Minibinder substitutions against a PIN domain-containing protein from Haloferacales

The binder covered a target surface made of strands, neighboring helices and an aspartate-rich loop, where hydrophobic side chains lay among acidic ones. The target was a PIN domain-containing protein from Haloferacales, possibly represented here by a single domain. All structures and binding effects below were inferred by computation, not observed.

Target sequence: MTLVDSLPTRPLDDGEVAALNRSDAVELAIAVDDDDTPTDAVLLATASWVKALLLTDDGWEVVETVSLDDVERYEALRVCEETVRDARADE

Starting binder sequence: SADDYYVEFKRPDLQEMLDELKAEMAKYPDEGSPEYKSLGFVHYVLRRIFLRNRGKSTIRVPYKTIRFMLPSAFFRRLLRRQGAKPKRIQ

Modelled complex:
């Protein structure tokens, strides 16, 4: 059982996100940053889902998951990015 | 493996690719069409990479990310025009 297959429900630490980024199952990992600040939001995509991760004081929290069963990856990425931007605005 | 390779772009060349993708997308007024969505995916991914690498004269894109965009015939044409070749990380 790999980290990609069984993500904990708690916020992830930096090492766990790095392991996801190196995983063969994660086909795409991109930062949501539009500026020069340190990366605090990442989108991860596998064959079956896209997830948005946002860095909080407690670690990397999954703030959105979109299944690719019925949603194309482009749309899933945009939904996940929108959730990140909404979450940042509420902070 | 594909994780061992990247493709390197000069920043102006990547900007030109982004501009060309946007222009091609404009030919498909239905944003729900497969053509628009395919181009939109490539534009989105490359734009995020471009913005994340602000200030760099050359930008490295992991080859597994390139592979993900290869289903787009338009993207493949852009790559061929760049003469883009994978380079080994290491």
């Amino acid at each position: 059982m790999t980290l990609v297959d069984s993500l904990p429900t708690r916020p992830l630490d930096d090492g766990e996100v790095a392991a996801l980024n190196r995983s063969d199952a994660v086909e795409l990992a991109i930062a949501v940053d539009d500026d020069d600040t340190p990366t605090d939001a990442v989108l991860l995509a596998t064959a079956s889902w896209v997830k948005a991760l946002l860095l909080t004081d407690d670690g990397w929290e999954v703030v959105e998951t979109v299944s690719l069963d019925d949603v194309e990856r482009y749309e899933a990425l945009r939904v996940c990015e929108e959730t990140v931007r909404d979450a940042r605005a509420d902070e | 493996s594909a994780d061992d390779y990247y493709v390197e772009f000069k920043r102006p060349d990547l900007q030109e690719m982004l501009d060309e993708l946007k222009a091609e997308m404009a030919k498909y007024p239905d944003e729900g069409s497969p053509e628009y969505k395919s181009l939109g995916f490539v534009h989105y991914v490359l734009r995020r990479i471009f913005l994340r690498n602000r200030g760099k004269s050359t930008i490295r894109v992991p080859y597994k990310t390139i592979r993900f965009m290869l289903p787009s015939a338009f993207f493949r044409r852009l790559l061929r025009r760049q003469g883009a070749k994978p380079k080994r990380i290491q």

Helix 2 of the 90-residue binder supplied most of the starting interface. Its F41, Y44 and V45 lay over a hydrophobic patch that included target L28, I30, L43, Y74 and L77, while its K37 and R48 formed salt bridges with nearby acids. From helix 3, binder K64 hydrogen-bonded to the target backbone and F68 rested against the surface. Each trial made one substitution in the incumbent, the best design up to that point, and was judged against it.

1. G40A left predicted binding about the same. Binder G40, in helix 2, only grazed target Y74, and the methyl group of alanine turned this into a packing contact. Elsewhere, binder R48 lost its hydrogen bond to the backbone of target D33. The two changes may have offset each other, and the starting design remained the incumbent.

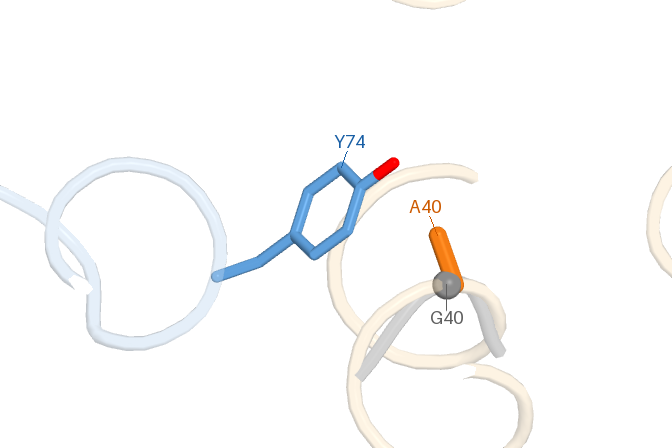
G40A beside target Y74, with the old side chain in gray, the new one in orange and the target residue in blue. Dashes in these pictures mark polar contacts in a single prediction; the discussion ignores those that don't recur across predictions.

2. R48F was predicted to weaken binding and was set aside. From helix 2, the arginine had lain against target I30 and V32, hydrogen-bonded to the backbone of V32 and D33, and formed salt bridges with D34 and E81. The variant could not be placed reliably, but phenylalanine has neither charge nor a side-chain donor, so losing those polar bonds was a plausible cause.

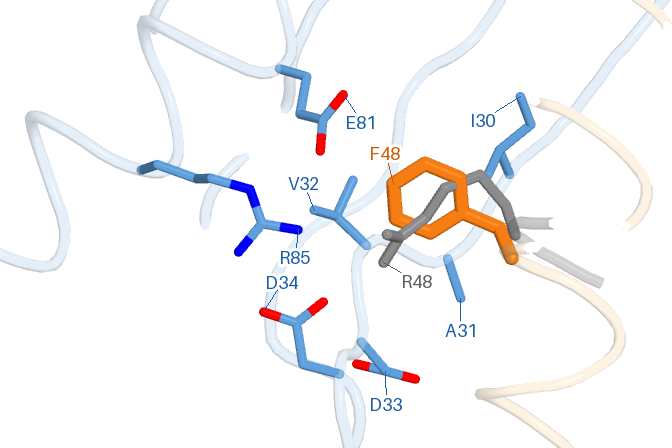
R48F among target I30, A31, V32, D33, D34, E81 and R85.

3. With G40F, the modelled interface deteriorated. Glycine had sat just within reach of target Y74, and the position of the new ring was uncertain. Since alanine had been tolerated, the gap between helix 2 and the target probably had room for a methyl group but not an aromatic ring. Glycine stayed.

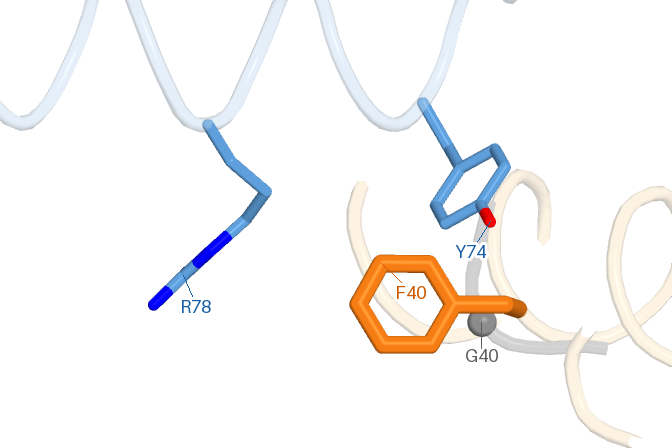
G40F next to target Y74 and R78.

4. D3H made no appreciable difference to predicted binding and was not kept. Binder D3, in a loop near the N-terminus, had placed a negative charge close to target D24. Histidine removed that pairing of like charges, although the variant's binding geometry was uncertain. Any repulsion there seemed to cost little.

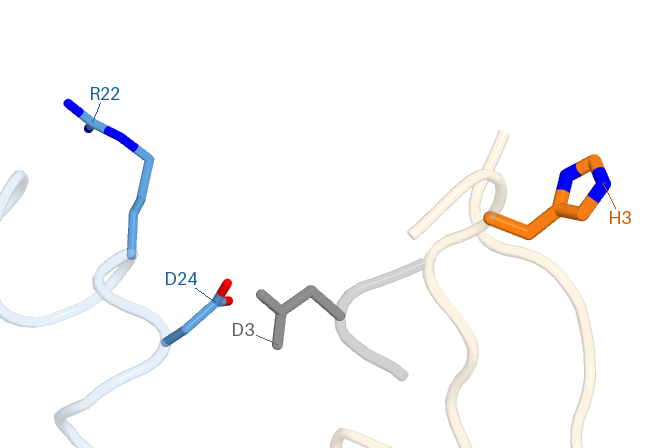
The D3H variant laid onto the earlier design's pose, with target R22 and D24.

5. The modelled interaction got weaker with Y44F. Binder Y44, in helix 2, had nestled among target I30, L43, Y74, L77, R78 and E81 and hydrogen-bonded to E81. No dependable arrangement emerged for the variant. Phenylalanine keeps the ring and lacks only the hydroxyl, which suggested that the bond to the target carboxylate mattered. Tyrosine was retained.

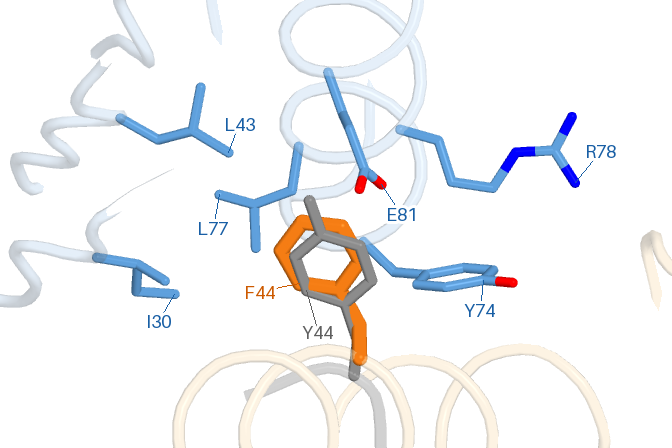
Y44F with target I30, L43, Y74, L77, R78 and E81.

6. Predicted binding held roughly steady with R48Y, and the incumbent stood. Tyrosine preserved the packing against target I30 and V32, and exchanged arginine's salt bridges and backbone bonds for hydrogen bonds to target E81 and R85. It also removed a positive charge from beside R85. Set against R48F, this suggested that the position needed polar bonding but not necessarily a charge.

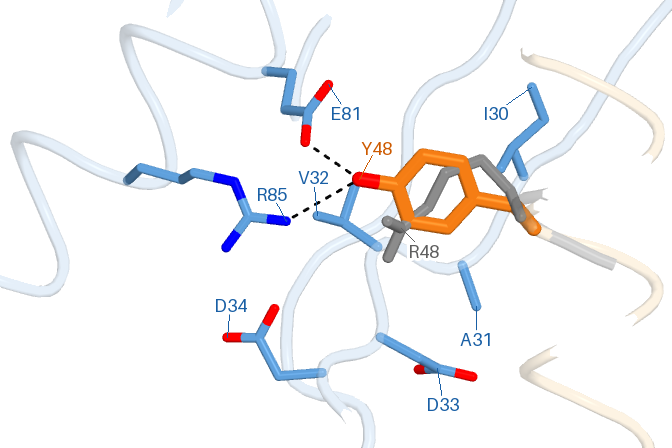
R48Y alongside target I30 through D34, E81 and R85.

7. R52H was predicted to strengthen binding. Binder R52, in helix 2, had hydrogen-bonded to target T39, whereas histidine settled against target A31 and D33 and hydrogen-bonded to D33. Binder R54 also gained contact with target D35, while binder Y44 and V45 lost their packing against target I30 and L28, respectively. A compact polar ring apparently suited the place where the target strand gave way to the acidic loop. This variant became the incumbent.

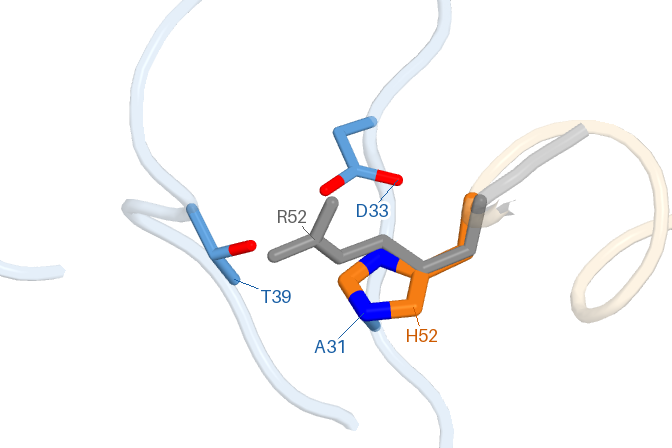
R52H near target A31, D33 and T39.

8. H52T made predicted binding far weaker, so histidine stayed. The substitution removed the ring that had met target A31 and D33, and the new contacts could not be established. Threonine can form hydrogen bonds, but its short, branched side chain may not have reached D33, and it is also generally less favorable in a helix.

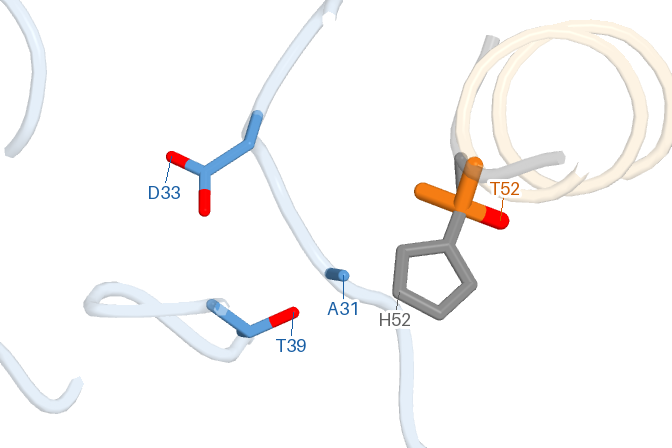
H52T near target A31, D33 and T39.

9. With G40Y, the modelled interface deteriorated sharply, and the variant was dropped. A bulky ring replaced the glycine that had brushed target Y74, and no trustworthy placement resulted. Together with G40F, this pointed to a shortage of space that an added hydroxyl could not remedy.

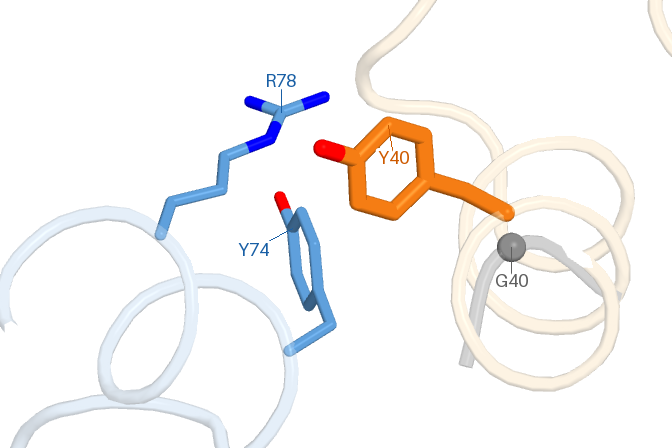
G40Y next to target Y74 and R78.

10. Y44M was predicted to weaken binding greatly and was discarded. In the incumbent, binder Y44 lay against target Y74, L77 and E81 and still hydrogen-bonded to E81. Where methionine would sit was unclear. Although hydrophobic, it offers neither a flat, rigid face nor a hydroxyl, and both may have been missed.

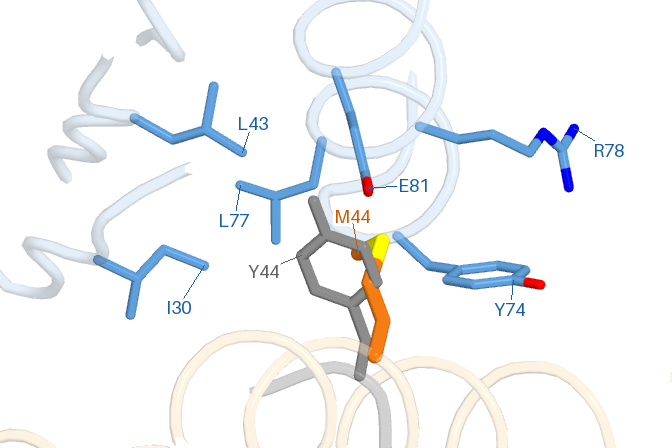
Y44M among target I30, L43, Y74, L77, R78 and E81.

11. The modelled interaction got much weaker with H52K. Lysine brought a positive charge to an acidic region but gave up the histidine ring that had engaged target A31 and D33, and its own contacts were unresolved. Arginine had also done less well than histidine, so shape and hydrogen-bond geometry appeared to outweigh charge here. Binder H52 was kept.

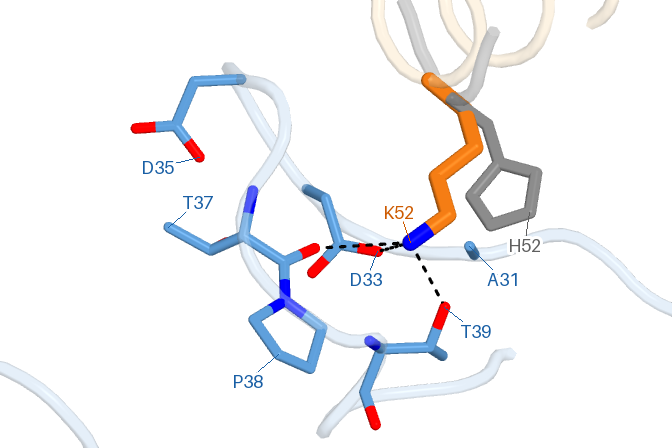
H52K with target A31, D33, D35, T37, P38 and T39.

12. Y44A left predicted binding far weaker and was not adopted. The variant's geometry was in doubt, but a methyl group could hardly replace tyrosine's packing against target Y74 and L77, and it could not hydrogen-bond to target E81. Phenylalanine, methionine and alanine had all fallen short, consistent with a need for ring and hydroxyl together.

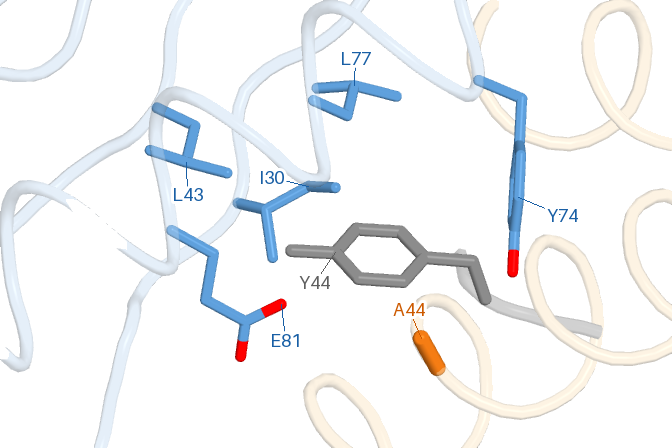
Y44A among target I30, L43, Y74, L77 and E81.

13. R54D caused the modelled interface to deteriorate severely. Binder R54, in the loop after helix 2, had rested against target D34 and D35 and hydrogen-bonded to the D34 backbone. The aspartate could not be positioned with confidence. It lacks arginine's reach and donor groups, and its negative charge was probably repelled by the target's run of aspartates. Arginine remained.

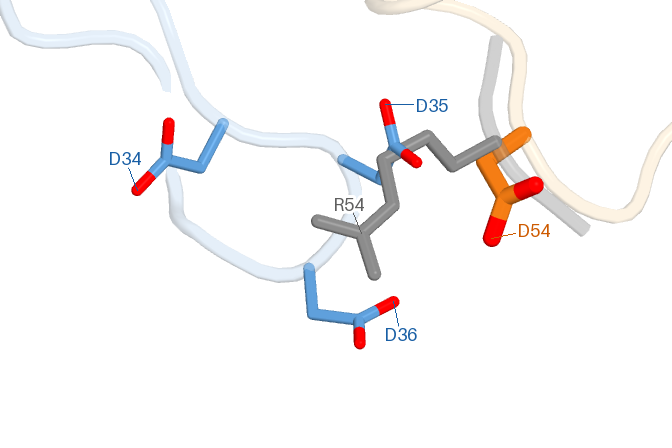
R54D beside target D34, D35 and D36.

14. With K37Q, predicted binding was far stronger. Binder K37, in helix 2, had formed salt bridges with target E72 and E75 in the starting design, but in the incumbent it only leaned against target E72 and Y74. Glutamine kept both contacts. Binder Y44 gained packing against target I30 and L43, while binder F41 lost contact with target Y74. The local contacts did not explain the size of the gain, though the helix may have seated better on the hydrophobic patch. K37Q joined R52H in the incumbent.

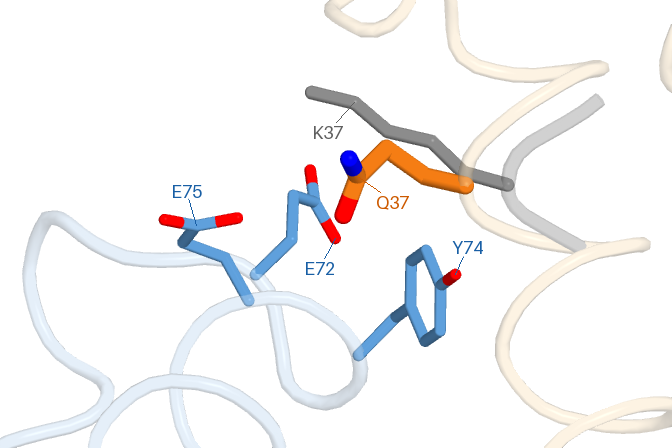
K37Q with target E72, Y74 and E75.

15. The modelled interface improved with F68A. Binder F68, in helix 3, had lain against target E27, whereas alanine only skimmed target E27 and R73. Binder R54 also lost a hydrogen bond to the backbone of target D35. These losses did not account for the improvement, but a large nonpolar ring may have been a poor neighbor for a glutamate that favors hydration. F68A was carried forward.

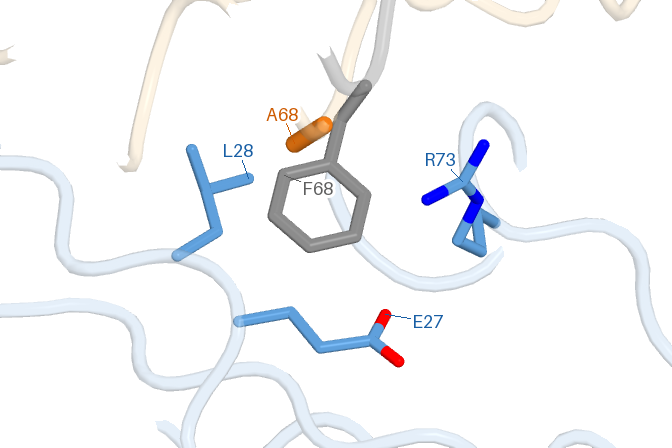
F68A near target E27, L28 and R73.

16. G40A, now made alongside K37Q+R52H+F68A, left the modelled interaction essentially unchanged. Alanine again made fuller contact with target Y74 than glycine had. Binder Q37 gained packing and a hydrogen bond with target E75, and binder Y44 reached target R78, but binder Y36 and Q37 both lost their packing against Y74. The contacts appeared to be redistributed without net benefit, and the incumbent kept glycine.

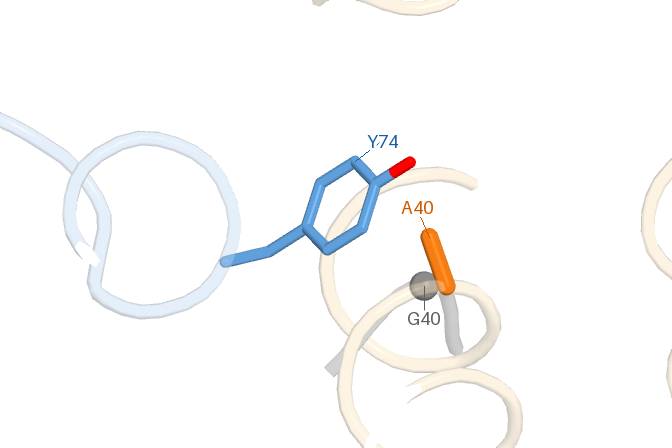
G40A beside target Y74.

The best design of the series carried K37Q+R52H+F68A. Its predicted binding was far stronger than that of the starting design, and its interface was modelled with confidence.

Final binder sequence: SADDYYVEFKRPDLQEMLDELKAEMAKYPDEGSPEYQSLGFVHYVLRRIFLHNRGKSTIRVPYKTIRAMLPSAFFRRLLRRQGAKPKRIQ

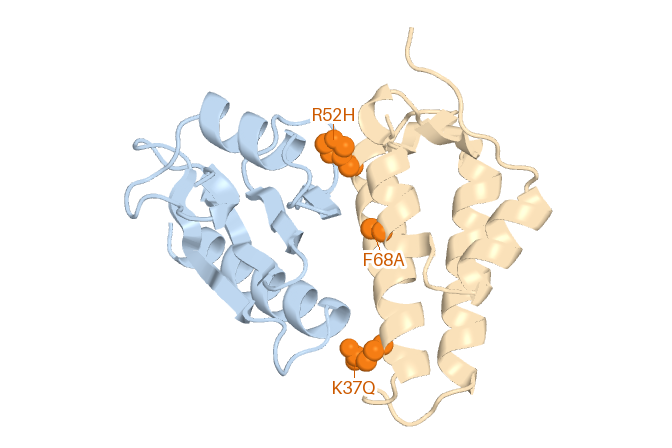
The whole final complex, with the target in pale blue, the binder in pale orange and the side chains of K37Q+R52H+F68A as orange spheres.

Overall, the predictions favored a binder helix that covered the target's hydrophobic patch and hydrogen-bonded to the acids around it. Binder position 44 called for tyrosine, with its ring against target I30, L43, Y74 and L77 and its hydroxyl bonded to E81. Position 48 suited a large side chain capable of both packing and polar bonding, either arginine or tyrosine. Histidine was preferred at binder position 52, against target A31 and D33. Neutral glutamine did better than lysine at binder position 37, and alanine better than phenylalanine at 68.

The final model also included packing from binder Y36, F41, V45, L51 and T65, and hydrogen bonds from binder K64 to the backbone of target N21, S23 and V26, although none of these positions was varied.

On the binder, the predictions argued against aromatic rings at position 40, where glycine or alanine fitted, and against phenylalanine at 48 or any tested replacement of Y44 or H52. They also disfavored aspartate at 54, near the target's acidic loop, even though R54 was not among the final contacts. Acidic as this surface was, a positive charge did not by itself ensure stronger predicted binding, and side-chain fit and well-placed hydrogen bonds appeared to count for more.